Target, large ribosomal subunit protein bL27: MAHKKGQGASRNGRDSESKRLGLKVGAGQRVSTGSILVRQRGTKWHPAVNVGRGKDDTLFALVDGIVVMKKTDRTYVSVIPQA

Starting antibody Fv: VH: DVQLQESGPSLVKPSQTLSLTCSVTGDSITGNVWSWIRKFPGNRLEYMGYVFDSDSEYYNPSLKSRISITRDTSKNQYYLDLNSVTTEDTATYYCANNGRGYWGQGTLVTVSA VL: DIVLTQSPATLSVTPGNSVSLSCRASQSVYDYLHWYQQKSHESPRLLIKYATSRMSGIPSRFSGSGSGTDFTLSINSVETEDFGMYFCQQLYKLPFTFGGGTKLEIK

Computed backbone of the complex, before any changes:
Amino acid sequence: MAHKKGQGASRNGRDSESKRLGLKVGAGQRVSTGSILVRQRGTKWHPAVNVGRGKDDTLFALVDGIVVMKKTDRTYVSVIPQA
Amino acid sequence: DVQLQESGPSLVKPSQTLSLTCSVTGDSITGNVWSWIRKFPGNRLEYMGYVFDSDSEYYNPSLKSRISITRDTSKNQYYLDLNSVTTEDTATYYCANNGRGYWGQGTLVTVSA
Amino acid sequence: DIVLTQSPATLSVTPGNSVSLSCRASQSVYDYLHWYQQKSHESPRLLIKYATSRMSGIPSRFSGSGSGTDFTLSINSVETEDFGMYFCQQLYKLPFTFGGGTKLEIK
């Protein structure tokens, strides 16, 4: 009785933009060079150690490592070596 | 297996633009960070910069006003343009993916009148 | 720019003996350090990524150690194919700079 059935109608047309944008990885997740970390318009998340920023404000890993997020005055995304 | 191969002129005159191509086979260049690195006579290596998706690049500040790195995903190639070269730009030029340890064979470019 | 200082500049060794090559950074690069081998007329070959992780296909006689500012590449029982240049590269801050290299040569 308690199923995930019945969600389908809410997916068409209204969640497409939010599914494309946003955080693509979690803190503590292992990533490789070139991994997309955040798709955003503007800089809700900011690049820190070993995170590149594209002209469209996409954040991506410059090296292999573990995603770390730190909030100070802004939310910063870093990639650090193995935990 | 991923392979990188540099191509372009081996001799360039001072004040001209050095233009090189890196051809990548065995993987798509999309979603990866692609670099140019050069080795001067005397074995000094210099990181020149990278390109990621067409919206993203980095250039070493020592080269910023002279360097451009671009790519063409339909050809699976990326490119180096270095403007206004001098004899001090004589080096072996490598394309590379440093995170994955792939390097091209290298191409010697001599800048001479 | 982060400066990497490799020592010694040249290291002469008899095959079968073990050696250690040093790379020191001007500031902490944590574990973001690669070791490369470059033989005459070849491209650089990544041996050790991120200070200690040996690449697939690299013989177990190669090992990396250290973190922060002091790094070592060790070669246990050097073989004749090991002679050539060795470079370190830091991947902590752009530009991703290289050391000046150590030449490993037959004694």
């Amino acid at each position: 009785m308690a199923h995930k059935k019945g969600q389908g109608a809410s997916r068409n047309g209204r969640d497409s933009e939010s599914k494309r944008l946003g955080l693509k990885v979690g803190a503590g997740q292992r990533v490789s060079t070139g991994s997309i970390l955040v798709r955003q318009r503007g800089t809700k998340w900011h690049p820190a150690v070993n995170v590149g920023r594209g002209k469209d404000d996409t954040l991506f890993a410059l090296v292999d490592g573990i995603v770390v997020m730190k909030k100070t005055d802004r939310t910063y995304v870093s990639v650090i070596p193995q935990a | 297996d991923v392979q990188l191969q540099e191509s372009g002129p081996s001799l360039v005159k001072p004040s001209q633009t050095l233009s090189l191509t890196c051809s990548v086979t065995g993987d798509s260049i999309t979603g990866n960070v692609w670099s140019w690195i050069r080795k001067f006579p005397g074995n000094r290596l210099e990181y020149m910069g990278y390109v990621f998706d067409s919206d993203s690049e980095y250039y070493n500040p020592s080269l910023k006003s002279r360097i451009s790195i671009t790519r063409d995903t339909s050809k699976n190639q990326y490119y180096l343009d270095l403007n206004s070269v001098t004899t001090e730009d004589t080096a072996t030029y490598y394309c590379a993916n440093n995170g994955r340890g792939y390097w091209g064979q290298g191409t010697l470019v001599t800048v001479s009148a | 720019d982060i400066v990497l200082t490799q020592s010694p500049a040249t290291l002469s060794v008899t095959p079968g003996n073990s050696v250690s090559l040093s790379c020191r950074a001007s500031q902490s690069v944590y574990d973001y350090l690669h070791w490369y081998q470059q033989k005459s007329h070849e491209s650089p070959r990544l041996l050790i990524k991120y200070a200690t992780s040996r690449m697939s296909g690299i013989p177990s006689r190669f090992s990396g150690s250290g973190s922060g500012t002091d790094f070592t590449l060790s070669i246990n029982s050097v073989e004749t194919e090991d002679f050539g240049m060795y470079f370190c590269q830091q991947l902590y801050k752009l530009p991703f700079t290289f050391g000046g290299g150590t030449k490993l040569e037959i004694k």

The site spans the target strands carrying G34, I36, G52 to G54, T58, F60, V79 and I80, together with loop residues including T33, V49, N50, K55, D56, L62 to D64 and P81. At the start, VH lies over F60 and reaches K55, while VL covers V63 and the stretch from V79 to P81. Numbering is sequential along each chain; binder residues are marked VH or VL, and unmarked residues belong to the target. All structures and changes in binding are predicted, and none is measured.

Round 1 tries VL Y32->V/Y50->S/L91->F/Y92->H. VL Y32 contacts N50, V63, I80 and P81 and hydrogen-bonds to the V79 and I80 backbone. VL Y50 meets V63 and bonds to the D64 backbone, VL L91 touches V63 and bonds through its own backbone to N50, and VL Y92 rests on V49. Predicted binding drops sharply, and the starting design remains the running best. The variant has no reliable pose. Valine and serine probably cannot reach the backbone as the tyrosines do, although no replacement is isolated.

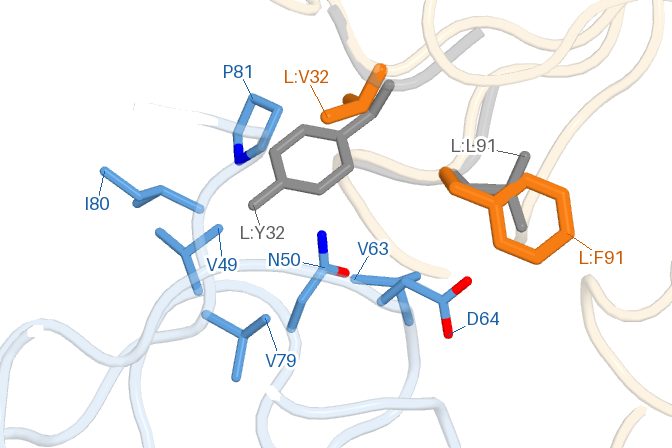
VL Y32->V/L91->F overlaid on the earlier pose near N50, V63 and I80, with old side chains gray, new ones orange and target residues blue. Each close-up shows one of several predicted models, with close polar atoms joined by dashes; the text counts only contacts that most of the models share.

Round 2 introduces VH G31->E/S54->V and VL K93->S. VH G31 grazes T33 and G34, and the other two make no lasting contact. The computed outcome is no real change in binding, so the set is left behind. VH V54 lies against G54 and T58 and forms a backbone-to-backbone hydrogen bond with K55, while VH S56 gains a bond to the R53 backbone. These extra contacts bring no evident net benefit.

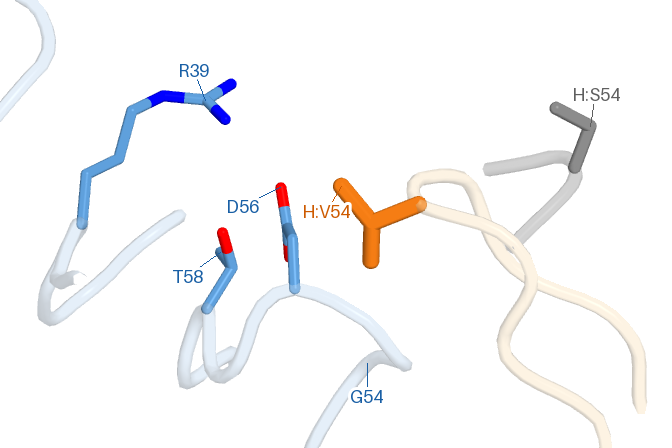
VH S54->V near G54, D56 and T58, with the old binder overlaid on the new pose.

Round 3 makes the single replacement VH Y50->M, at a ring that sits against F60 and L62. The predicted verdict is strongly detrimental, and the tyrosine stays. No dependable pose emerges. Methionine is hydrophobic but flexible, so this patch seems to need the broad, rigid face of a ring.

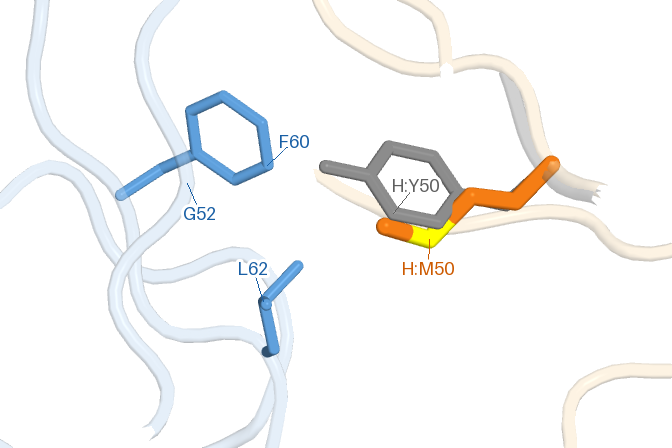
VH Y50->M overlaid on the earlier pose beside G52, F60 and L62.

Round 4 combines VH G31->E/D55->G with VL D31->S. VH G31 brushes T33 and G34, VH D55 contacts K55 but lies near the like-charged D56, and VL D31 rests on P81. Modelled binding holds steady, and the running best is unchanged. VH G55 and VL S31 retain only faint contact. VH N32 gains T33 and VL Y32 gains V49, but VL Y32 loses V63 and VL Y50 loses its packing against D64. Any relief of charge repulsion may be offset by these losses.

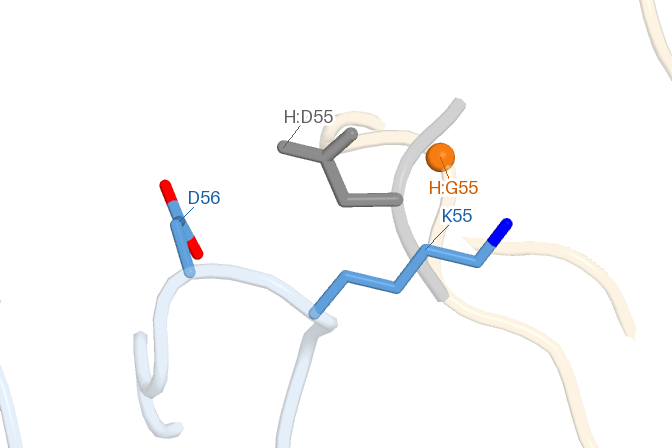
VH D55->G beside K55 and D56.

Round 5 tests VH D53->S/S54->V/D55->G with VL D31->S. VH D53 and VH S54 have no stable partner, VH D55 lies by K55 and D56, and VL D31 touches P81. The outcome is a predicted gain in binding, and this variant becomes the running best. VH G55 forms a backbone-to-backbone hydrogen bond with K55, VH S53 and VH V54 make no persistent contact, and VL S31 skims P81. Removing acidic side chains from a loop facing D56 may ease its approach. Only VH D53->S is absent from the earlier neutral sets, but it is never tested alone, so the credit belongs to the combination.

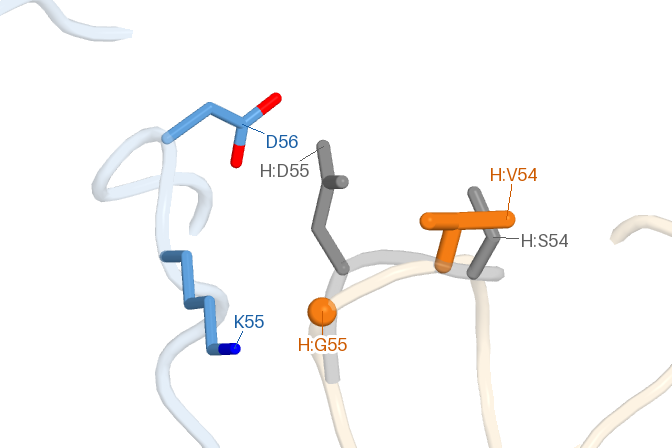
VH S54->V/D55->G near K55 and D56.

Round 6 makes VH E57->I. The glutamate forms a salt bridge with K55 in the starting design but has no lasting contact in the running best. The computed verdict is detrimental, and the replacement is rejected. The isoleucine also finds no partner, so the contacts leave the loss unexplained.

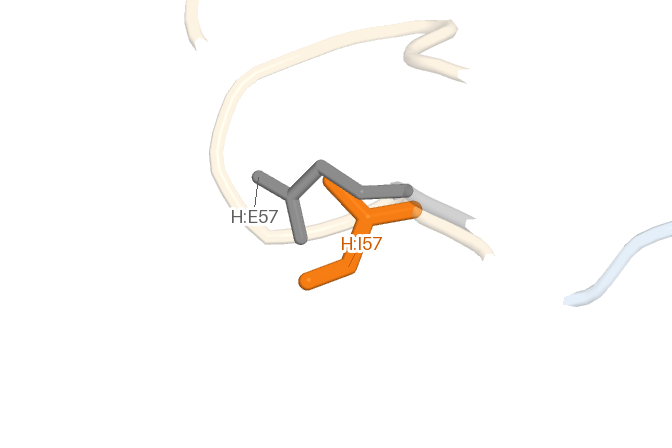
VH E57->I, with no target residue close enough to be drawn.

Round 7 tries VL Y30->F, removing the hydroxyl from a ring that does not regularly engage the target. Predicted binding stays about level, and the tyrosine is retained. The phenylalanine only brushes P81, suggesting that the hydroxyl matters little and that neither ring settles well against the target.

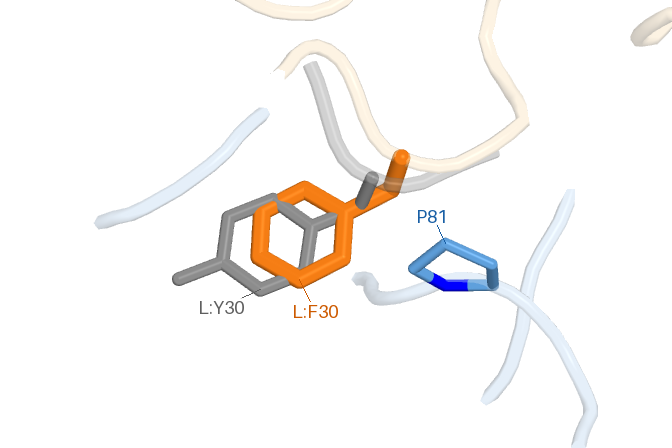
VL Y30->F beside P81.

Round 8 introduces VH N32->H/G55->W/S56->W. VH N32 grazes T33 and G34, VH G55 holds the backbone bond with K55, and VH S56 lies on F60. The modelled outcome is a large loss of binding, and the set is discarded. The complex cannot be placed with confidence. Adjacent tryptophans plausibly crowd a loop that runs close to the target backbone, though the histidine may contribute too.

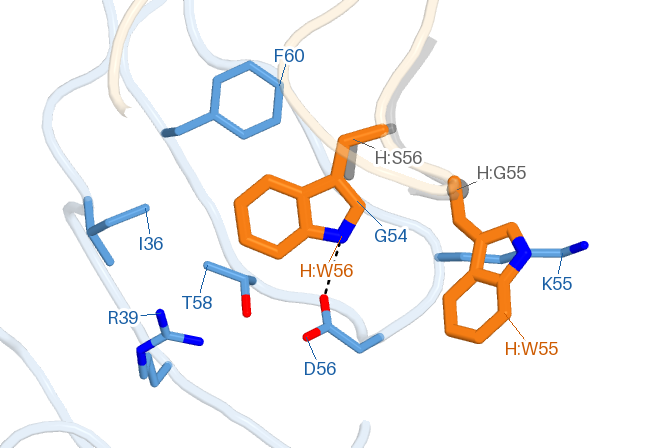
VH G55->W/S56->W near I36, R39, K55, D56, T58 and F60.

Round 9 makes VH F52->N, where the ring covers G34, I36 and F60. The predicted verdict is heavily detrimental, so the phenylalanine stays. No credible pose is obtained. A short, polar amide is probably a poor cover for this nonpolar surface, where the missing side chain of G34 leaves room for a flat ring.

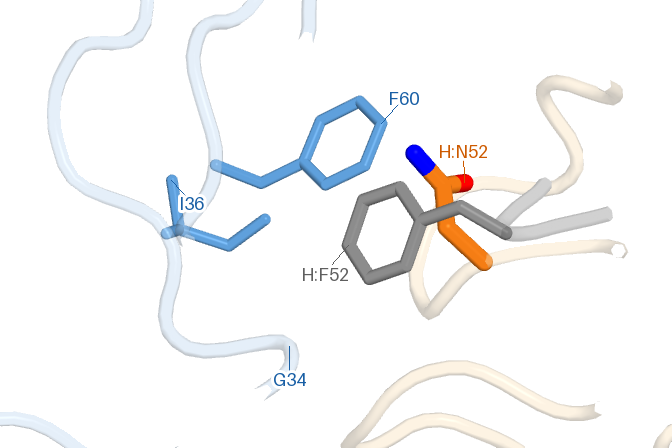
VH F52->N beside G34, I36 and F60.

Round 10 joins VH F52->L to VL Y30->M/Y50->W. VH F52 contacts G34, I36 and F60, VL Y30 has no regular partner, and VL Y50 hydrogen-bonds to the D64 backbone. Binding falls steeply in the model, and the running best stands. With no trustworthy pose, the cause is uncertain. Leucine gives up an aromatic face and tryptophan gives up the tyrosine hydroxyl, and either could be costly.

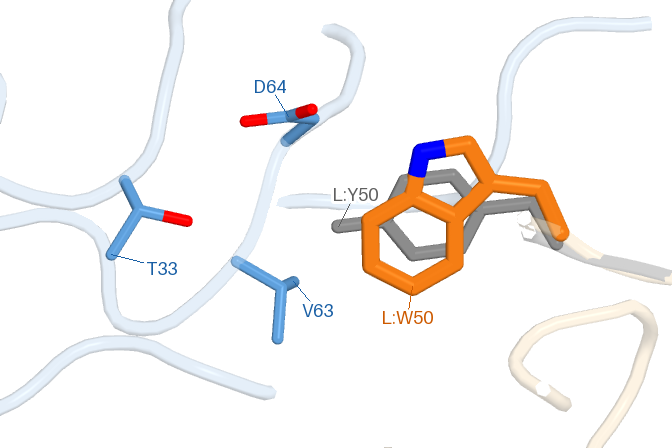
VL Y50->W overlaid on the earlier pose near T33, V63 and D64.

Round 11 tests VL Y30->M alone, again replacing the tyrosine that lacks a stable contact. The outcome is a gain in predicted binding, and the variant becomes the running best. The methionine settles against I80 and P81, and VL Y32 adds a hydrogen bond to the D64 backbone. A flexible nonpolar chain apparently fits this edge better than tyrosine or phenylalanine. The result also points to the other replacements as the likely source of the loss in round 10.

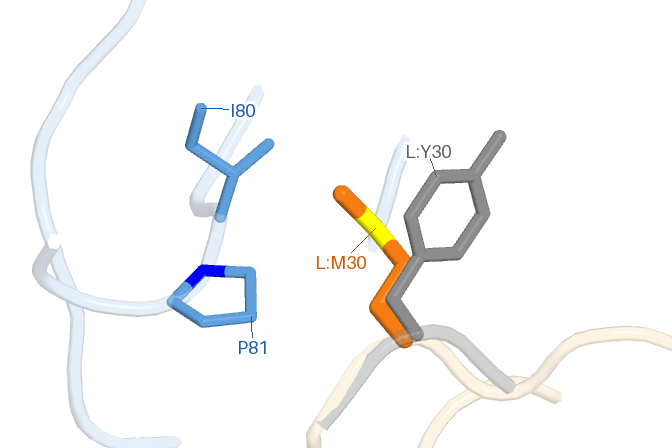
VL Y30->M beside I80 and P81.

Round 12 makes VH N32->K, at a residue in light contact with T33 and G34. The modelled verdict is detrimental, and the asparagine is kept. The lysine only grazes G34. VH N98 gains a bond to the L62 backbone and VL F96 gains contact with L62, but VH V33 loses T33, and VH V54 loses both T58 and the backbone bond it now makes with K55. The long, charged side chain may shift how VH sits, disturbing contacts well beyond its own position.

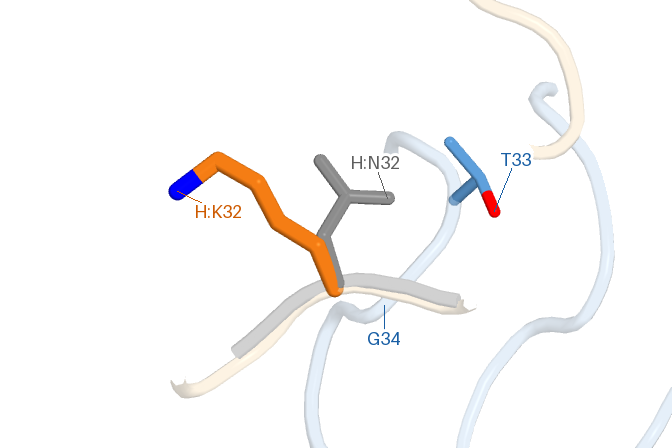
VH N32->K beside T33 and G34.

Round 13 tries VH G31->E/S56->G/E57->I. VH G31 skims T33 and G34, VH S56 contacts F60 and bonds to the R53 backbone, and VH E57 just reaches K55. Predicted binding rises, and the set enters the running best. VH E31 remains peripheral, VH G56 lightly touches R53, G54 and F60, VH I57 has no firm contact, and VL F96 gains contact with L62. These contacts do not readily explain the gain. The glycine may let the loop relax, but its effect is not isolated. Since VH E57->I is unfavorable alone in round 6, its effect may depend on its neighbors.

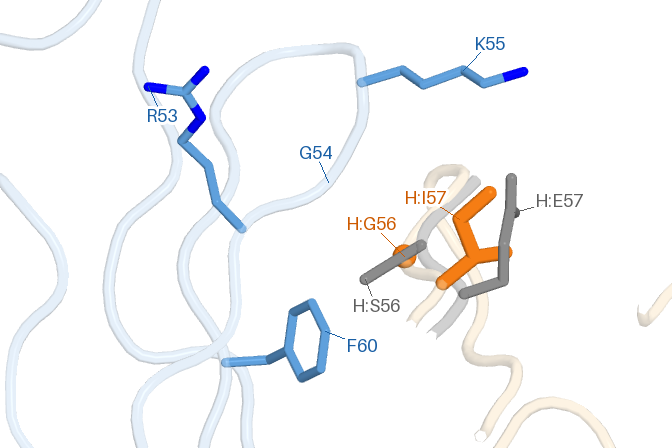
VH S56->G/E57->I near R53, G54, K55 and F60.

Round 14 makes VL S53->T, at a position with no sustained target contact. The computed outcome is essentially unchanged binding, and the serine stays. The threonine is equally unengaged, so its extra methyl group presumably has nothing to act on.

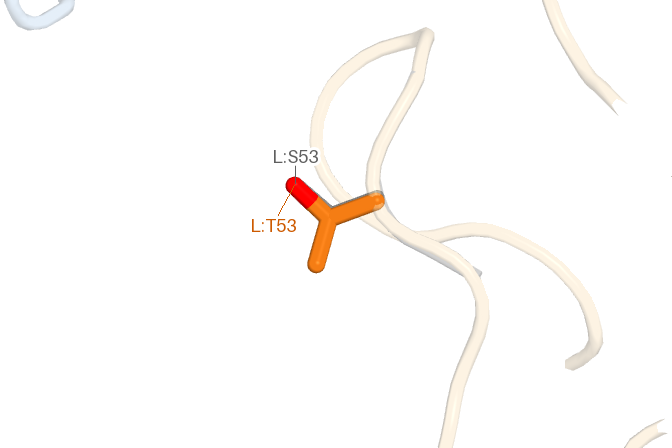
VL S53->T, with no target residue near enough to be shown.

Round 15 tests VH T30->I, where the threonine has no steady partner on the target. The predicted verdict is inconsequential, and the replacement is not carried forward. The isoleucine finds no partner either, consistent with added hydrophobicity doing little away from the contact surface.

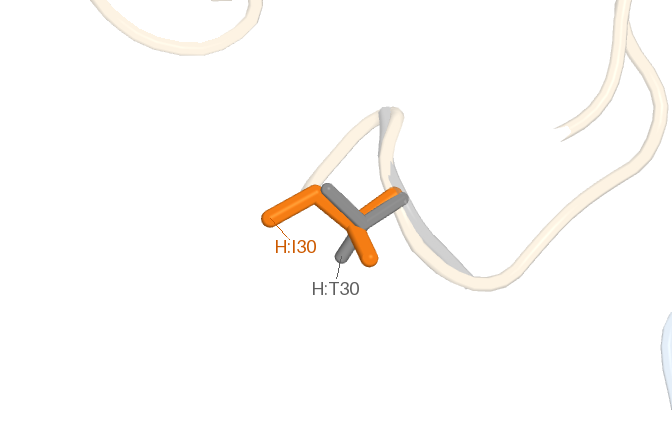
VH T30->I, with no target residue within drawing range.

Round 16 combines VH R100->Y with VL Y32->S/Y50->E/Y92->R. VH R100 brushes S32. VL Y32 contacts V63, I80 and P81 and bonds to the backbone of D64, V79 and I80, VL Y50 lies against D64 and bonds to its backbone, and VL Y92 covers V49. Modelled binding drops sharply, and the running best is retained. No reliable pose remains. As in round 1, the VL tyrosines are lost together, and here a glutamate would also face the acidic D64. Both are plausible causes, though the replacements cannot be separated.

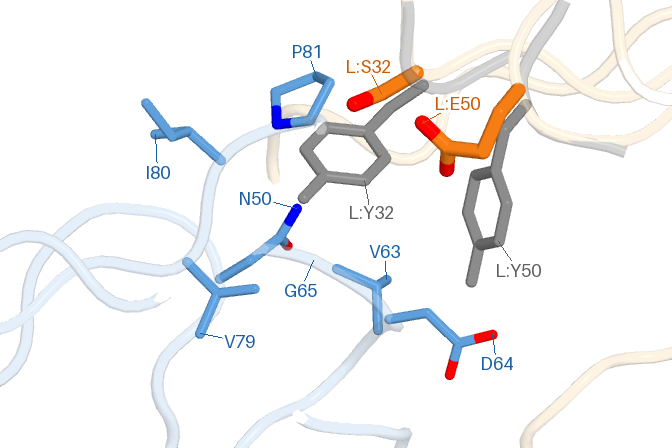
VL Y32->S/Y50->E overlaid on the earlier pose near V63, D64, V79, I80 and P81.

The best design overall comes from round 13 and carries VH G31->E/D53->S/S54->V/D55->G/S56->G/E57->I and VL Y30->M/D31->S. Its predicted binding is far better than that of the start, with moderate confidence in the modelled interface.

Final design: VH: DVQLQESGPSLVKPSQTLSLTCSVTGDSITENVWSWIRKFPGNRLEYMGYVFSVGGIYYNPSLKSRISITRDTSKNQYYLDLNSVTTEDTATYYCANNGRGYWGQGTLVTVSA VL: DIVLTQSPATLSVTPGNSVSLSCRASQSVMSYLHWYQQKSHESPRLLIKYATSRMSGIPSRFSGSGSGTDFTLSINSVETEDFGMYFCQQLYKLPFTFGGGTKLEIK

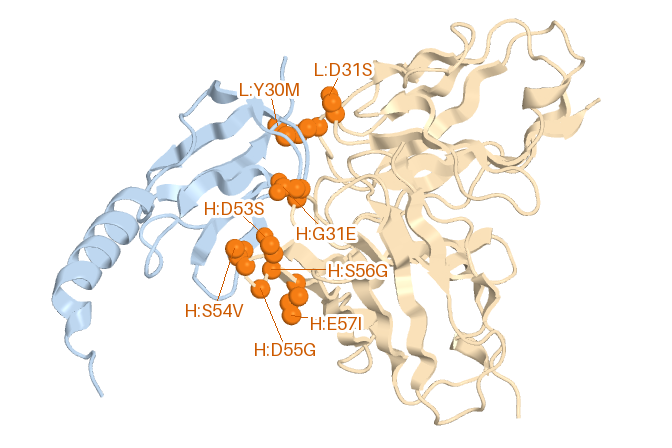
The whole final complex, with the target pale blue, the binder pale orange and side chains that differ from the start shown as orange spheres.

For this target, the predictions favor aromatic cover of the nonpolar patch formed by G34, I36, F60 and L62. VH Y50 and VH F52 have the clearest support, since a single replacement at either is very costly, and VH V33 and VL F96 complete the cover. On the VL side they favor keeping the tyrosines, although these are only tested in groups: VL Y32 and VL Y50 pair ring packing with hydrogen bonds to the target backbone, and VL Y92 covers V49. VL L91 adds contact with V63 and a backbone bond to N50, and a flexible methionine at VL 30 suits the edge at P81.

Near K55 and D56, the predictions favor a VH loop of mostly small, uncharged residues, adopted in combination, with VH V54 lying on T58 and F60 and pairing backbone to backbone with K55. They disfavor removing the central rings, placing lysine at VH 32 and, less certainly, crowding VH 55 and 56 with bulky side chains. Replacements at VH 30 and VL 53, which stay clear of the target, offer no predicted benefit.